The starting design was a 116-residue nanobody set against a mostly helical surface of an archaeal VapC ribonuclease.

Target sequence: MRVYVDVNVIYYHLTDNPEFSDRATDLLEEHYGSMITSSLTVWQLYILLRRLNRKGTFNLMEILPELGIRVVPLTPEILMEAERIEKLDFDDAIHYATMRKHGVKKILSNDGDFDKIEEIERVF

Starting nanobody: QLQLVESGGGLVQAGGSMRLSCAASGSIFLYIMGWHRQAPGKQRELVAAIFVDSTNYDDSVKGRFTISRDNTKNTVYLQMNSLKVEDTAVYYCARGRPVDYDFDYWGQGTQVTVSS

Every structure and change in binding described here was computed, not measured. Residues are numbered sequentially along each chain, without an antibody scheme.

All three binding loops reached the target. In CDR1, L30 lay among target L28, E29, Y32 and L67, with F29 and Y31 making contacts on either side. In CDR2, F51 rested against target E66 and L67. In CDR3, R95 formed a salt bridge with target D16, and V99 met target L14 and I63. Each variant was compared with its parent, the best design up to that point.

Y31R/V99G was computed to be unfavorable. Arginine kept the tyrosine's contacts with target H13 and T25 and added polar ones, including a salt bridge to D16. Glycine, however, gave up the valine's hydrophobic contact with target L14 and only grazed I63, which may have outweighed anything the arginine offered.

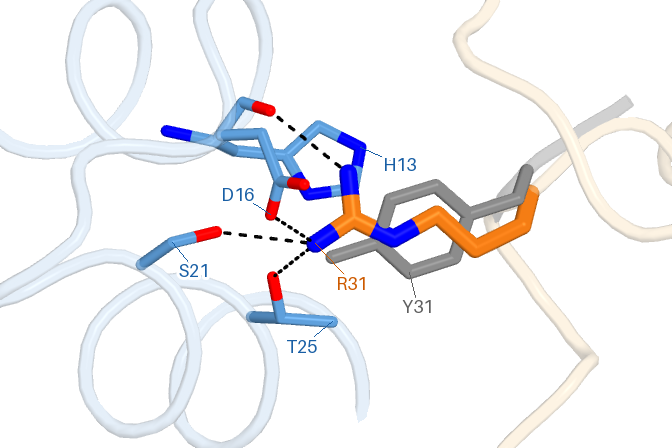
Y31R is shown with the old side chain in gray, the new one in orange, and target H13, D16, S21 and T25 in blue. The close-ups each come from a single predicted structure, whose polar contacts are dashed; some don't hold up in repeat predictions, and the text doesn't count them.

R95Y/V99E brought a large predicted loss. The variant could not be placed reliably, so its contacts were unknown. The edits removed the charge that had paired with target D16 and put a carboxylate where valine had met hydrophobic side chains. Either could have been costly.

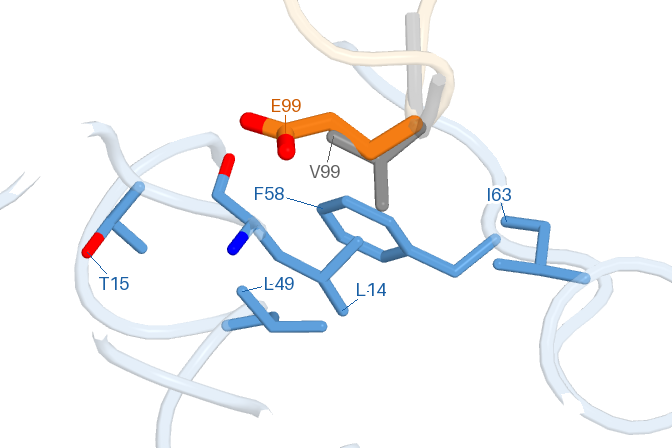
V99E is shown near target L14, L49, F58 and I63.

L30I/F51Y/V99E was strongly disfavored by the calculation, and no dependable binding geometry emerged. Glutamate at position 99 was again a suspect, but the other edits also altered the shape or polarity of side chains that had lain against target L67.

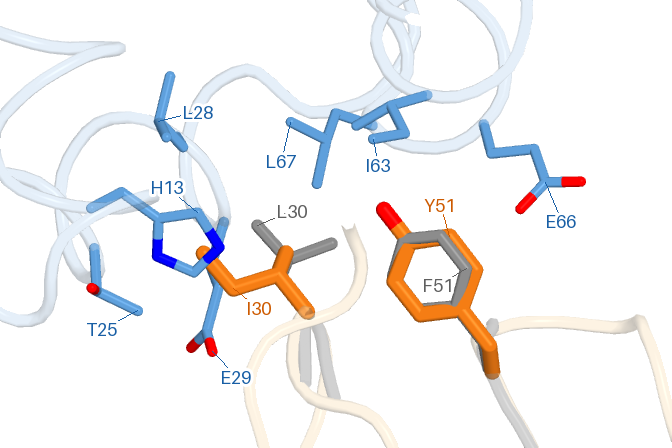
L30I/F51Y is overlaid on the parent's pose beside target L28, E29, E66 and L67.

With S27A/R95Y, the modelled interface deteriorated sharply, leaving the binder's position uncertain. Alanine lacked the hydroxyl that had hydrogen-bonded to target E29, and tyrosine could not replace the salt bridge to target D16. These polar links may have helped to hold the starting arrangement.

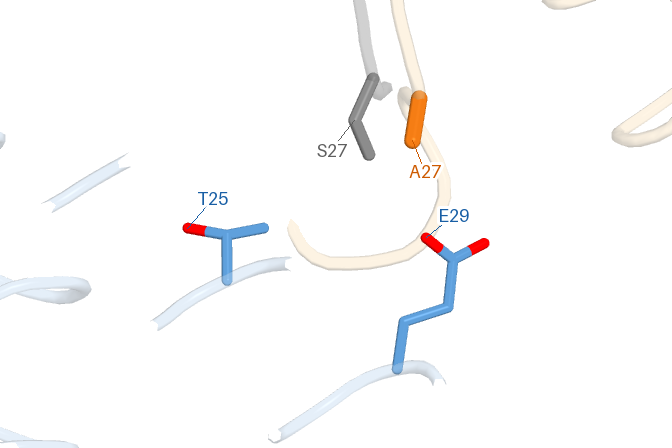
S27A is shown beside target T25 and E29.

Y31E/V99E was computed to be highly unfavorable and gave no trustworthy pose. Binder Y31 had leaned on target H13 and T25, and V99 on L14 and I63. Replacing both with acids probably sacrificed that packing while adding negative charge near an already acidic surface.

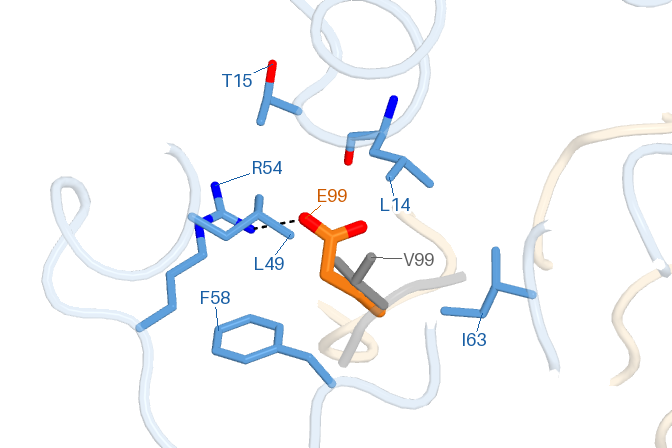
V99E is shown with target L14, R54, F58 and I63.

The calculation strongly disfavored V52F/V99W and could not settle on a placement. Binder V52 had only brushed target Y32 and E66, while V99 had sat against L14 and I63. Both replacements were hydrophobic but much larger, so crowding was a plausible cause.

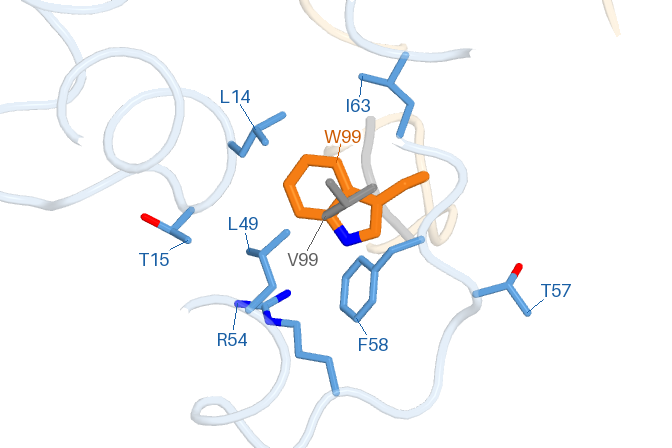
V99W is shown among target L14, L49, F58 and I63.

Y31A/V99K produced a large predicted loss, with no reliable structure to inspect. Alanine removed the ring and hydroxyl that had engaged target H13 and T25. Lysine at position 99 fared no better than glutamate, suggesting that the patch around target L14 suited neither charge.

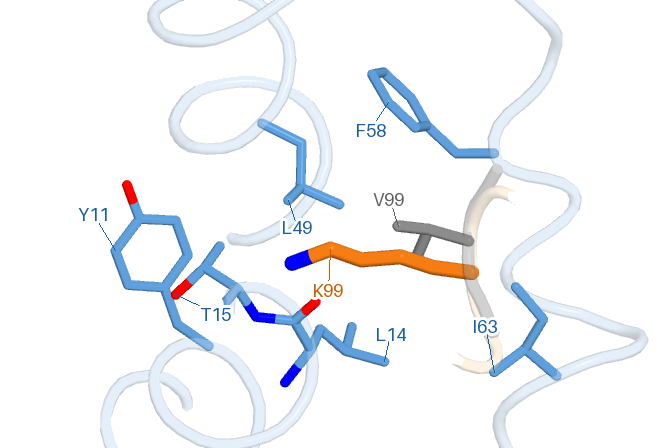
V99K is overlaid on the parent's pose near target L14, L49, F58 and I63.

For S27Y/L30Y, the modelled interface deteriorated greatly, and the new contacts could not be assigned. A rigid tyrosine may have fitted poorly in the leucine's place among target L28, E29, Y32 and L67. The serine's short hydrogen-bonding reach to target E29 would also have been hard to reproduce.

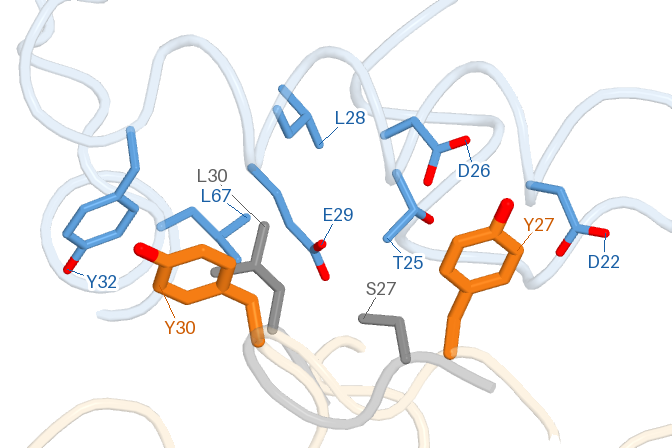
S27Y/L30Y is overlaid on the parent's pose by target L28, E29, Y32 and L67.

V99Y/D100G was computed to be favorable and became the parent. Tyrosine reached further than valine, lying against target L14, T15, L49, L52 and F58. It hydrogen-bonded to the backbone of L49, while its own backbone bonded to that of L14. Position 100 made little contact before or after.

The binder also shifted. R97 gained a hydrogen bond to the backbone of target H13, while R95 lost its salt bridge, Y31 lost its hydrogen bond to target T25, and D53 approached the like-charged target E66. Fuller occupation of the hydrophobic patch probably paid for these costs, though a flexible glycine may have helped the loop adjust.

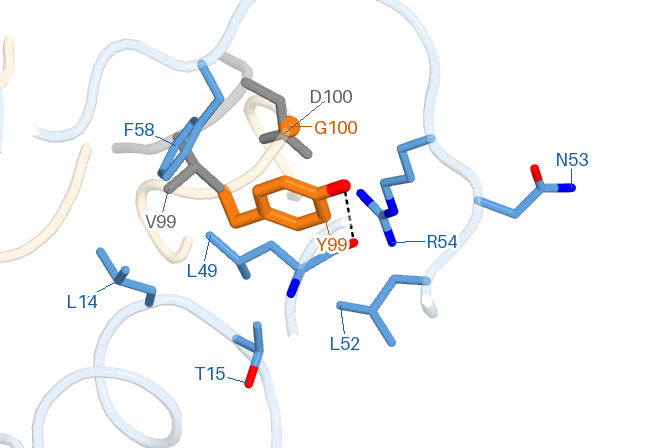
V99Y/D100G is shown with target L14, L49, L52, R54 and F58.

V52F/Y99S was heavily disfavored, and its pose was unresolved. Serine kept a hydroxyl but lacked the ring that had spanned target L14, L49 and F58, probably leaving that patch unfilled. Phenylalanine may also have been awkward where valine had touched target E66.

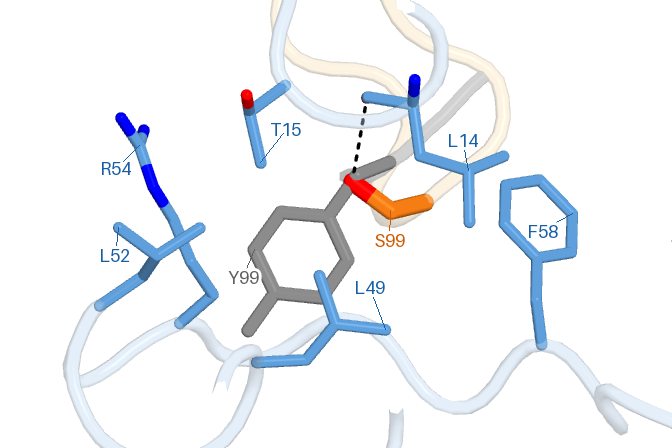
Y99S is shown among target L14, L49, L52 and F58.

I32Y/F51L/S54L gave a predicted gain, and all three edits were carried forward. Binder L51 kept the phenylalanine's contact with target I63 but left E66 and L67. Binder L54 lay along target E62 and E66, with a backbone hydrogen bond to E66 in place of the serine's bond. Glutamates have nonpolar stems, which may explain why leucine was accommodated there. The binder's new Y32 made no persistent target contact, and no single edit could be credited.

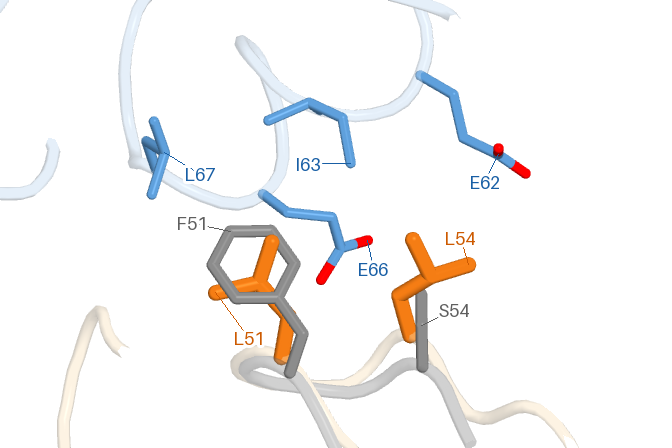
F51L/S54L is shown beside target E62, I63, E66 and L67.

The modelled interface deteriorated with L30W/V52Y. Tryptophan touched more of the target than leucine had, and Y52 added a hydrogen bond to target H13. However, position 30 lost its backbone hydrogen bond to H13, and binder S27 and F29 lost their hold on target E29. The added bulk seemed to displace CDR1, so that local gains came at the neighbors' expense.

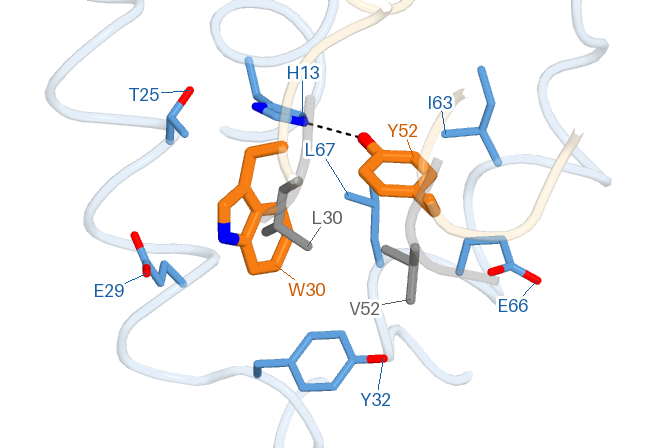
L30W/V52Y is shown with target H13, E29, Y32, E66 and L67.

L51M/Y99F was favored by the calculation and became the parent. Methionine, longer and more flexible than leucine, retained target I63 and also reached F58. Phenylalanine gave up the tyrosine's hydrogen bond to target L49 but kept the backbone pairing with L14. It settled against target L14, L49, G56 and I63 and gained a backbone hydrogen bond to R54. The hydroxyl thus appeared dispensable, although either edit could have supplied the gain.

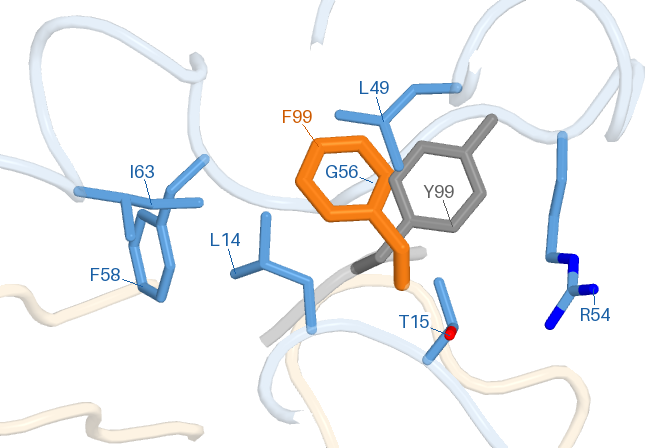
Y99F is shown among target L14, L49, R54, G56 and I63.

L54R/T55A/F99T led to a large predicted loss. The binder moved, and its new arginine paired with target D16, away from the leucine's site at F58, E62, I63 and E66. T99 met target L67 instead of the L14 patch, and binder Y32 lost the contacts it had by then formed with target T57 and F58. Position 55 had scarcely been involved, so removal of the two hydrophobic side chains was the likelier cause.

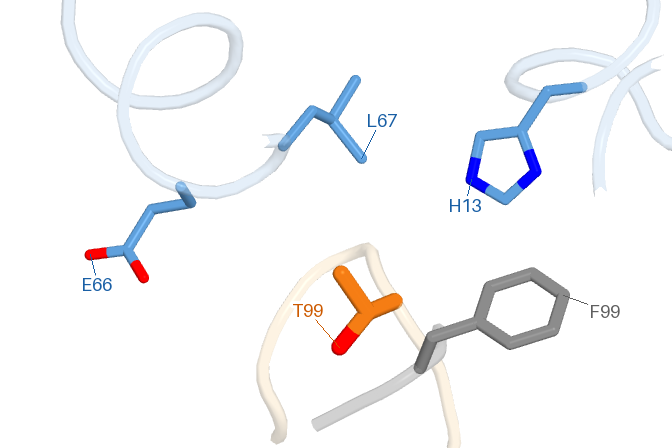
F99T is shown near target H13, E66 and L67, with the parent overlaid on the variant's pose.

F99L/G100R was computed to be very unfavorable. Leucine still touched target L14 and L49, but the backbone hydrogen bonds from positions 99 and 100 disappeared, and arginine merely skimmed target N59. Binder Y32 also left target T57 and F58. Hydrophobic contact alone seemed insufficient without the right loop geometry.

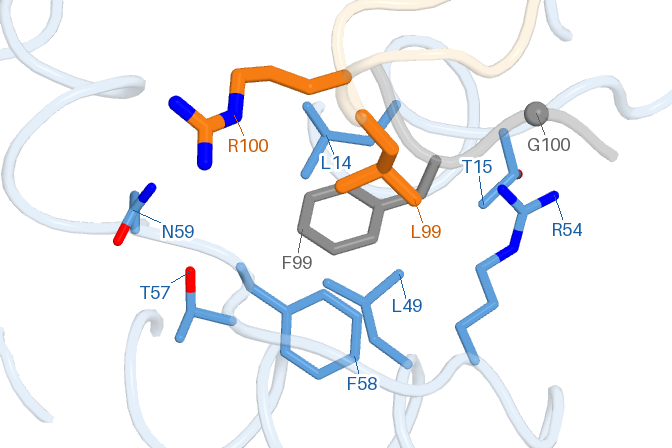
F99L/G100R is shown with target L14, L49, R54, F58 and N59.

N56Y/G100S left predicted binding essentially unchanged, and the parent was retained. Tyrosine lay against target T57 and F58, as asparagine had. Serine traded the glycine's backbone hydrogen bond to target R54 for contact with D16, and binder P98 picked up target I63. These changes may have roughly cancelled.

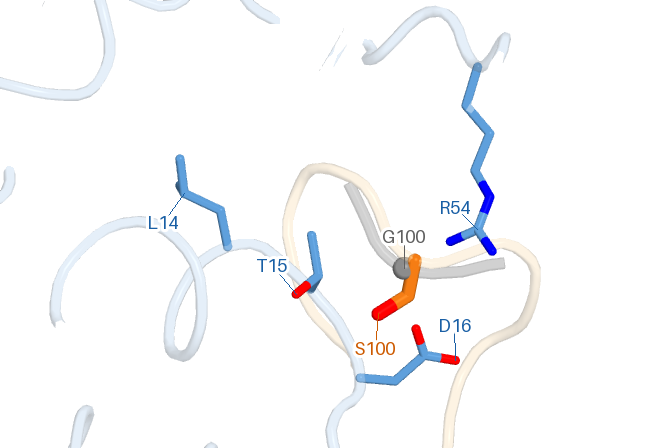
G100S is shown near target L14, T15, D16 and R54.

With Y32E/L54S/F99K, the modelled interface deteriorated severely. The binder shifted, neither E32 nor S54 kept a lasting contact, and M51 came away from target F58 and I63. Lysine touched target F58 but sat near the positive charge of target R54. Lost nonpolar surface and charge repulsion probably both contributed.

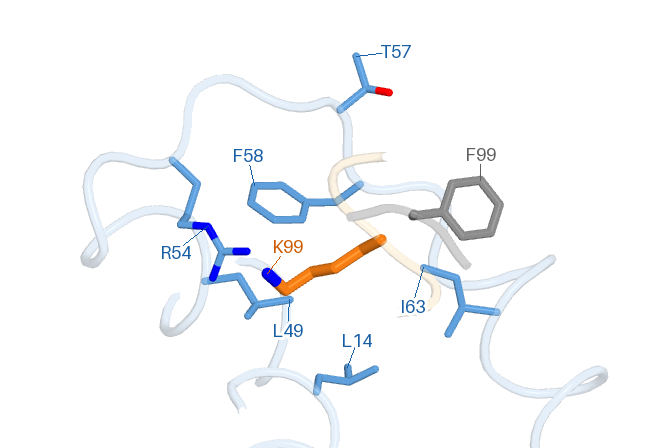
F99K is shown by target L14, R54, F58 and I63, with the parent overlaid on the variant's pose.

G100L/D102S was disfavored by the calculation. Leucine touched target N53 but lost the glycine's backbone hydrogen bond to R54, while position 102 went from marginal contact with target D16 to no steady contact. Although binder M51 and R97 gained contacts, binder Y32 parted from target T57 and F58. A bulky residue at position 100 may have disturbed the seating of the loops.

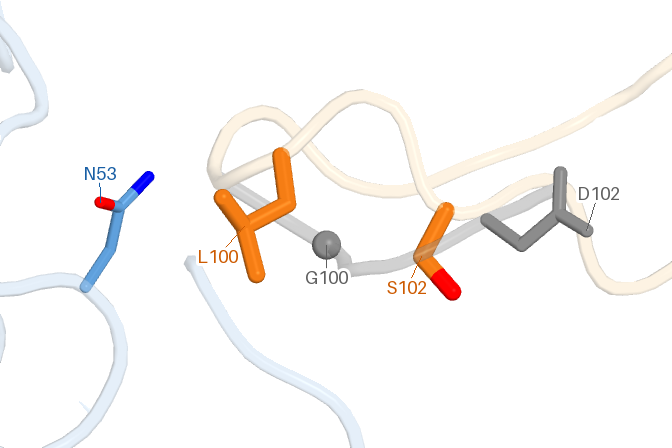
G100L/D102S is shown near target N53, with the parent overlaid on the variant's pose.

The best design overall carried I32Y/F51M/S54L/V99F/D100G, a large predicted gain over the start with a confidently modelled interface.

Final nanobody: QLQLVESGGGLVQAGGSMRLSCAASGSIFLYYMGWHRQAPGKQRELVAAIMVDLTNYDDSVKGRFTISRDNTKNTVYLQMNSLKVEDTAVYYCARGRPFGYDFDYWGQGTQVTVSS

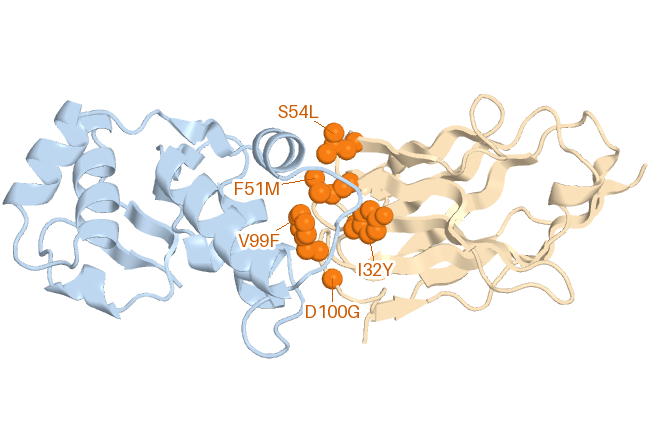
The whole complex is shown with the target in pale blue, the binder in pale orange, and side chains that differ from the start as orange spheres.

The predictions favored a binder that covered the target's hydrophobic surface at L14, L49, F58 and I63, though edits always came in groups, so each preference is an inference. Binder position 99 did best with phenylalanine or tyrosine, its backbone paired with target L14, beside a small residue such as glycine or serine at 100. Methionine at 51, leucine at 54 and tyrosine at 32 extended the coverage around target F58. In CDR1, the favored designs kept S27 and F29 at target E29 and a modestly sized leucine at 30, while R97 supplied polar links to target H13, D22 and T25.

The predictions argued against charged or very small residues at binder position 99, and gave no support to tryptophan or leucine there. They also disfavored variants with aromatic rings at 30 or 52, bulky side chains at 100, or polar replacements for L54.